Client: The target is an HTH hxlR-type domain-containing protein: MSEALKVSETVDNFSLCPKFSRTFSVLGQKWNGLIIEVLLNEGSQRFKDLAHNVPKCSDRVLVERLKNLEAEGIVNRLTHPNSSLIEYQLTQKGEALRPVMDAVHEFADCWYTAEK

The starting antibody Fv, numbered sequentially along its heavy (HC) and light (LC) chains, is: VH: EVQLVESGGGLVQPGGSLRLSCAASGFTFSDDPMNWVRQAPGKGLEWVGEILDFGIDDTTHYAESVKGRFTISRDDSKNSLYLQMNSLKTEDTAVYYCARLDYEYGSDGSHGYYMNPWGQGTTVTVSS VL: DIVMTQTPLSLSVTPGQPASISCKSSQSLDESEDYTFLNWVLQKPGQSPQRLIYEASNRDSGVPDRFSGSGSGTDFTLKISRVEAEDVGVYYCMQLLDEITFGQGTKLEIK

Modelled complex:
Amino acid sequence: MSEALKVSETVDNFSLCPKFSRTFSVLGQKWNGLIIEVLLNEGSQRFKDLAHNVPKCSDRVLVERLKNLEAEGIVNRLTHPNSSLIEYQLTQKGEALRPVMDAVHEFADCWYTAEK
Amino acid sequence: EVQLVESGGGLVQPGGSLRLSCAASGFTFSDDPMNWVRQAPGKGLEWVGEILDFGIDDTTHYAESVKGRFTISRDDSKNSLYLQMNSLKTEDTAVYYCARLDYEYGSDGSHGYYMNPWGQGTTVTVSS
Amino acid sequence: DIVMTQTPLSLSVTPGQPASISCKSSQSLDESEDYTFLNWVLQKPGQSPQRLIYEASNRDSGVPDRFSGSGSGTDFTLKISRVEAEDVGVYYCMQLLDEITFGQGTKLEIK
């Protein structure tokens, strides 16, 4: 039996890559890009530091975003025994977004003025 | 000047449906999470659900007692929040409030404090 | 769900005397060293609820300084140093760390 007989008779139309779509379902959520940017530039952050650095993000939304980013494997929530210290930091996956954020900055520098 | 006004309450039979509205004035919803909270006669406050602004799709969460029966939505062009209540039960009898329950840092770096407004409430009575 | 437990559920206080309300959560409400997702809300008779204290210890705008909140982790306290007639109502603690839950409420009355 010949294996060469498996031929598709239709040409696929464009469809969005599921991996690309999943990536943008994360980056396209309001505040996620800014949270990642702060963590890329500042390193580990306490919740209060993130809340200050991402202004206009409500505290409730910030908590939910951090939970989602943790579930997505982009952020670690670090707790310490016998301490109230809780920090957020990027994972290796989260750090891998650095070139993406650099490209976002390049776009912004080309197309927007430094107003507001 | 900042106000939330609920409407749409009334008398309904068990198994019926009702839609509550909450109109905002003096501020816009755009980035603000909104909540529904209820209070049965002579009872305490009970959170019903929330709608969060996630940019692409709003995310909603519901108390277990209403999950699957109630739906929260918003229309930013009308500066309004809605609660669709289906399959109503007598235990859903309450005053229903819409509320803004948290705050954020302002664009100037201050920890911006909104007046944390609650509406005046609208009464839903579920009885046969 | 995070369970919020208030004690006492009712207080009767002579005007000018202090009052204290306890709130305990089933898990820590801290998200950082000094950030706690705990609010206190007051519902005066015939009125809608209003925020009193946010982040466990910060008074809302216009709240008299005789009100003070304290606590962290799972244990929180609201104190009124000198109760006045206008302070009557039901006091609720609430958490905002997760899907919001309220304590059962503490009814404050004047003796």

Consultant: All structures and outcomes here are computed predictions, untested by experiment.

Client: What does the first step, HC Y103S with LC L96Y, do?

Consultant: It is expected to enhance affinity and becomes the running best. HC S103 in CDR-H3 gives up packing against target D59 but keeps their backbone hydrogen bond. LC Y96 in CDR-L3 rests against target R60, which leucine only grazed. An aromatic ring plausibly suits arginine's flat end, though neither mutation is isolated.

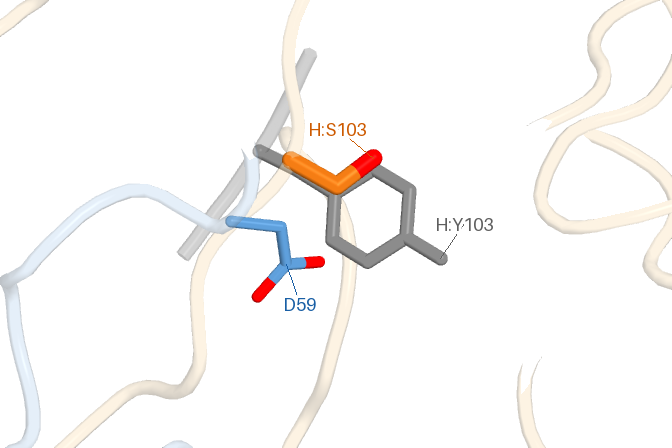
HC Y103S beside target D59, with the old side chain gray, the new orange and the target blue. Each close-up shows one of several predicted models, with close polar atoms joined by dashes; only those that persist from model to model count as bonds in the text.

Client: What about HC E50Q with LC S32I?

Consultant: That is predicted to be strongly deleterious. Previously, HC E50 formed a salt bridge with target R60, and LC S32 hydrogen-bonded to the target I86 backbone. Removing the charge and hydroxyl could break both, but the variant's pose is too uncertain to tell.

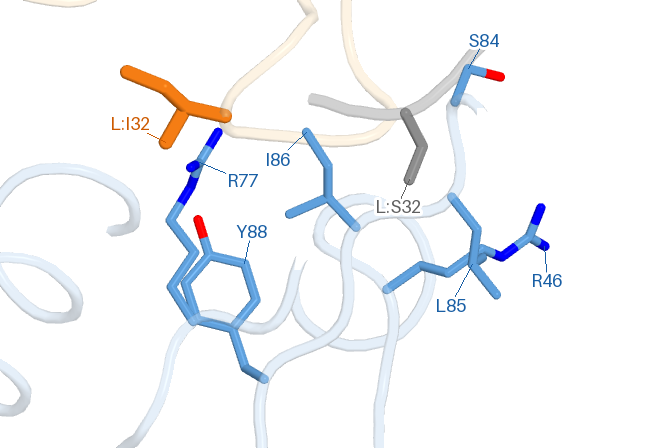
LC S32I overlaid on the earlier pose, with target R46, R77, S84, L85, I86 and Y88.

Client: And LC E31H/D98T?

Consultant: This variant is predicted to bind more weakly. LC H31 retains contact with target F47 and Y88, but the two acids' salt bridges to target R77 and K67 disappear. These basic residues seem to want negative partners.

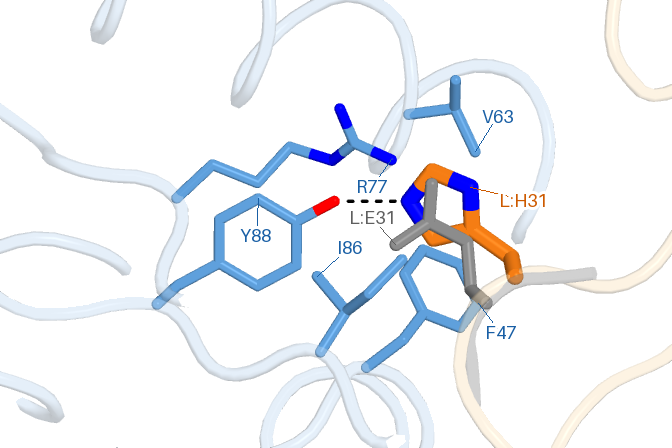
LC E31H among target F47, V63, R77, I86 and Y88.

Client: How does HC Y105K/N116D with LC E33D/I100P fare?

Consultant: It is predicted to be beneficial, and all four mutations carry forward. HC K105 trades tyrosine's packing on target K48, A51 and H52 for a salt bridge to target D59 and hydrogen bonds to the target backbone at A51 and C57. LC D33 swaps a hydrogen bond to target S84 for a salt bridge with target R46. LC P100 only brushes the target, and HC D116 makes no lasting contact. Better charge pairing may explain the gain.

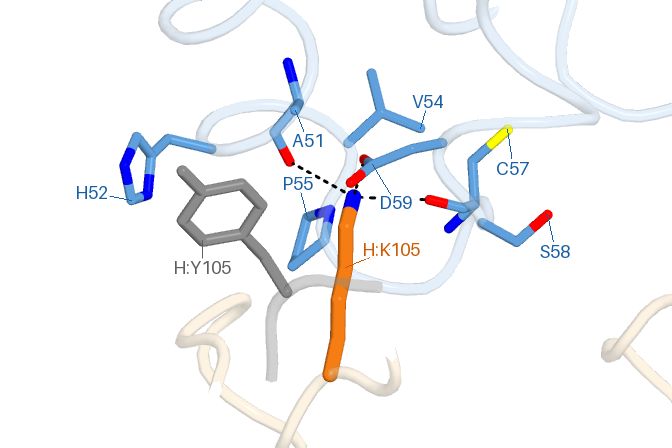
HC Y105K near target A51, H52, P55, C57 and D59.

Client: What happens with HC D102H/H111S?

Consultant: The pair is expected to reduce affinity. HC D102 hydrogen-bonded to target S58 and the target backbone at D59 and R60, while HC H111 bonded to target D59. Neither replacement holds a contact, and HC K105 loses its salt bridge, suggesting a loosened CDR-H3.

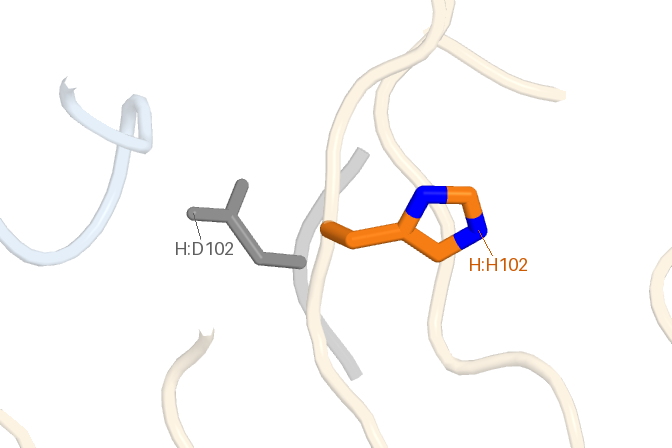
HC D102H, with the old binder overlaid on the new pose and no target residue near enough to draw.

Client: And HC G55S with LC Y96R?

Consultant: The design is predicted to bind far more weakly. HC S55 merely grazes target K30, while LC R96 loses the ring's packing against target R60. Placing one arginine beside another is probably unfavorable.

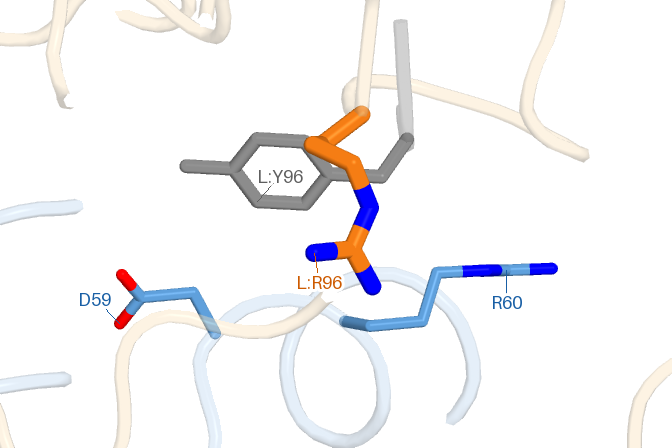
LC Y96R beside target D59 and R60.

Client: What of LC D30W/D98E?

Consultant: This step is predicted to be deleterious. LC W30 gains packing on target S84, but LC E98 lacks aspartate's salt bridge to target K67, and LC Y96 stops packing on target R60. Glutamate keeps the charge, so side-chain length may matter.

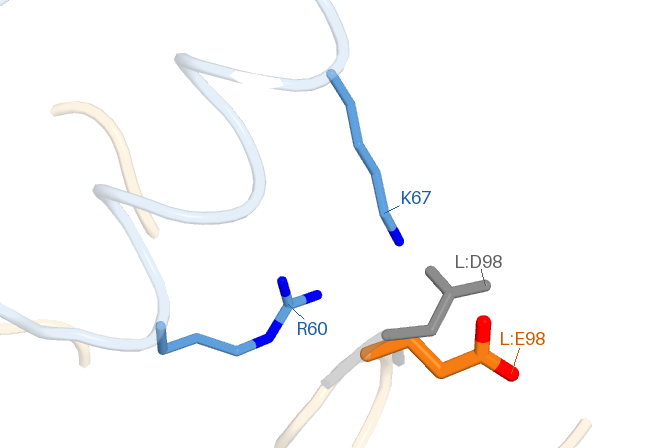
LC D98E with target R60 and K67.

Client: How about HC G55A/D102Y/S103E with LC L97D?

Consultant: Together they are expected to reduce affinity. HC Y102 lies against target R60 but forfeits aspartate's hydrogen bonds, a likely cost. LC D97 gains a salt bridge to target K67 as LC D98 loses its own. HC A55 and E103 have no stable contacts.

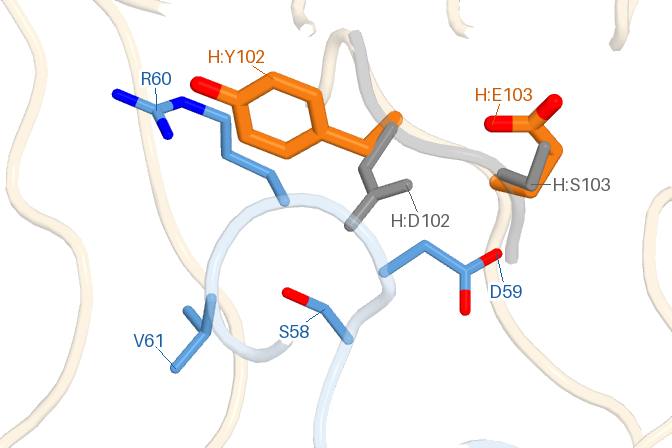
HC D102Y/S103E near target S58, D59, R60 and V61.

Client: What comes of HC P33T with LC Y96L?

Consultant: It is predicted to bind much more weakly. HC P33 in CDR-H1 sat against target S58 and V61, whereas threonine leans on target R60. Restoring LC leucine also gives up tyrosine's packing on that arginine. Either loss could be responsible.

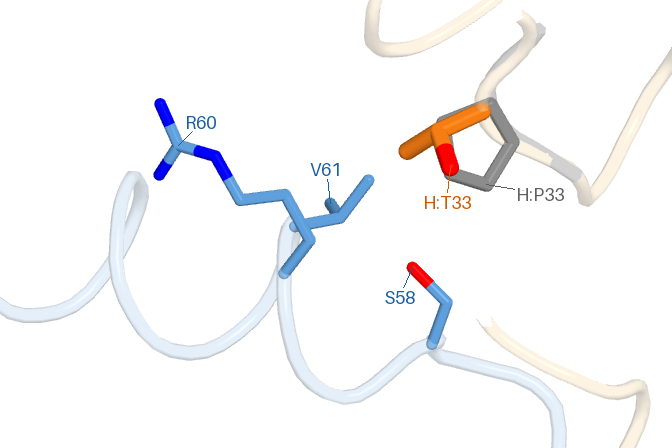
HC P33T beside target S58, R60 and V61.

Client: And HC P33L/G109M with LC D30I/D98R?

Consultant: This set is predicted to be highly deleterious. LC R98 replaces the salt bridge to target K67 with like charges, which presumably repel. HC L33 contacts target R60 and V61 but misses target S58, and HC D102 loses its bonds to the target backbone. HC M109 and LC I30 make little or no contact.

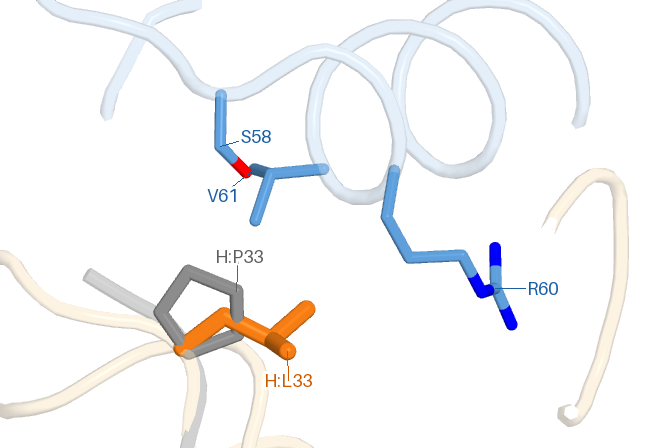
HC P33L with target S58, R60 and V61.

Client: What does HC H111R with LC D34Y do?

Consultant: It is expected to reduce affinity sharply. HC R111 turns a hydrogen bond with target D59 into a salt bridge, but LC Y34 in CDR-L1 abandons aspartate's salt bridge to target R46 and packing on target K48. LC Y96 also slips off target R60. The losses apparently outweigh the gains.

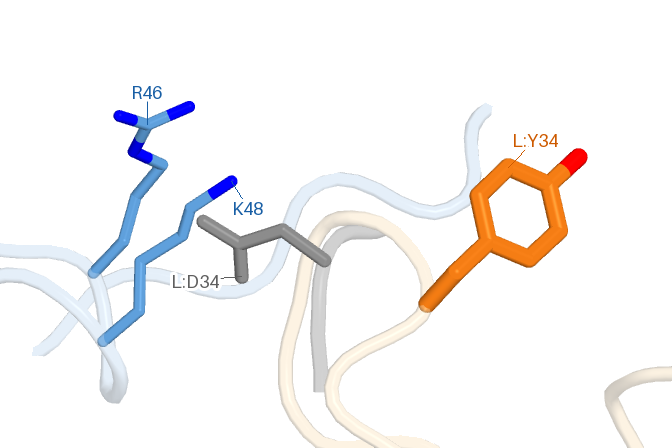
LC D34Y near target R46 and K48.

Client: How does HC G109Q with LC F37W compare?

Consultant: That variant is predicted to bind far more weakly. HC Q109 loses a glancing contact with target P55. LC W37 keeps phenylalanine's contacts with target F47, D59 and V63 and adds target R60, yet LC L97 and D98 lose backbone hydrogen bonds to the target. The larger ring may displace CDR-L3.

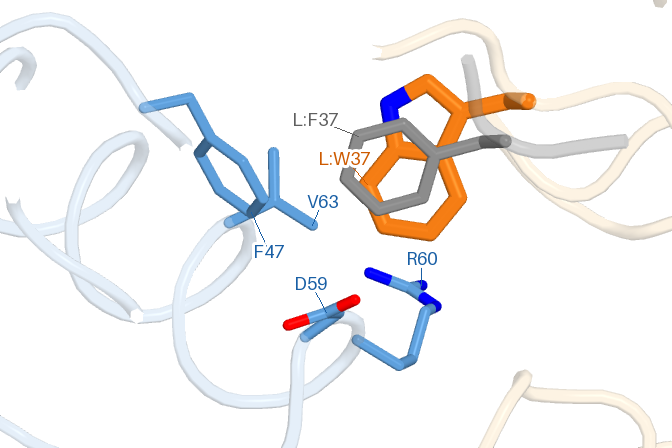
LC F37W among target F47, D59, R60 and V63.

Client: What about HC M115S with LC E99P?

Consultant: The pair is expected to enhance affinity and joins the running best. Before and after, HC position 115 has no steady contact and LC position 99 only skims target R60, so their own contacts don't explain it. Nearby, the LC L97 backbone gains a hydrogen bond to target R60, perhaps because proline shapes the loop.

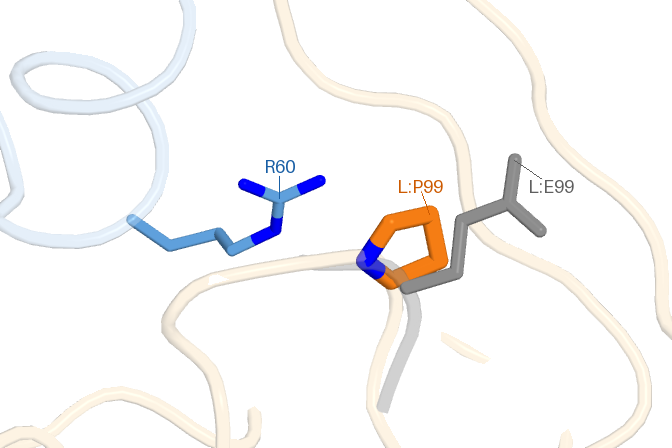
LC E99P beside target R60.

Client: And LC D34E/D98E?

Consultant: This is predicted to be strongly deleterious. Both charges remain, yet the salt bridges to target R46 and K67 vanish, and LC E34 scarcely meets target K48. The longer acids seem to fit poorly.

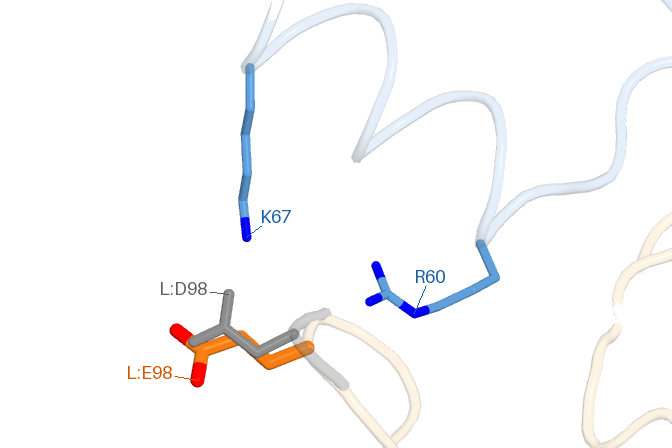
LC D98E near target R60 and K67.

Client: Which design is best overall?

Consultant: It carries HC Y103S/Y105K/M115S/N116D and LC E33D/L96Y/E99P/I100P. With a confidently modelled interface, it is predicted to bind far more tightly than the start: VH: EVQLVESGGGLVQPGGSLRLSCAASGFTFSDDPMNWVRQAPGKGLEWVGEILDFGIDDTTHYAESVKGRFTISRDDSKNSLYLQMNSLKTEDTAVYYCARLDSEKGSDGSHGYYSDPWGQGTTVTVSS VL: DIVMTQTPLSLSVTPGQPASISCKSSQSLDESDDYTFLNWVLQKPGQSPQRLIYEASNRDSGVPDRFSGSGSGTDFTLKISRVEAEDVGVYYCMQYLDPPTFGQGTKLEIK

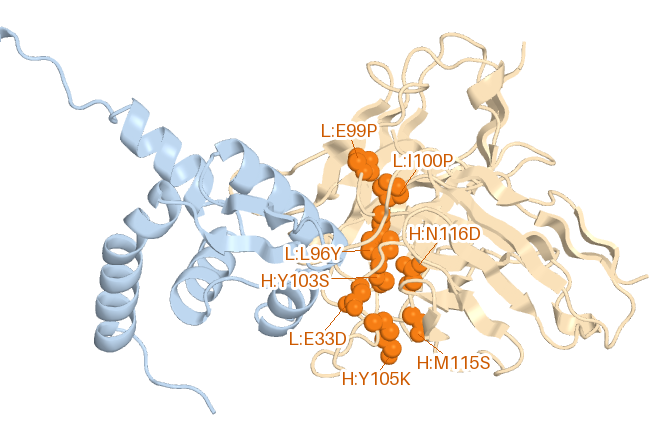
The final complex, with the target pale blue, the binder pale orange and mutated side chains as orange spheres.

Client: What does this target want from a binder?

Consultant: The predictions favor acids facing its basic residues: HC E50 for target R60, LC E31 for target R77, and short aspartates at LC 34 and 98 for target R46 and K67. Around target residues 58 to 61, they favor hydrogen-bonding aspartate at HC 102, compact proline at HC 33 and tyrosine at LC 96, while aromatic LC Y35 and F37 cover target F47.

They disfavor neutralizing those acids, lengthening the two LC aspartates, arginine at LC 96 or 98, and extra bulk at LC 37 or HC 102. Because every step combines mutations, each single-position preference remains an inference.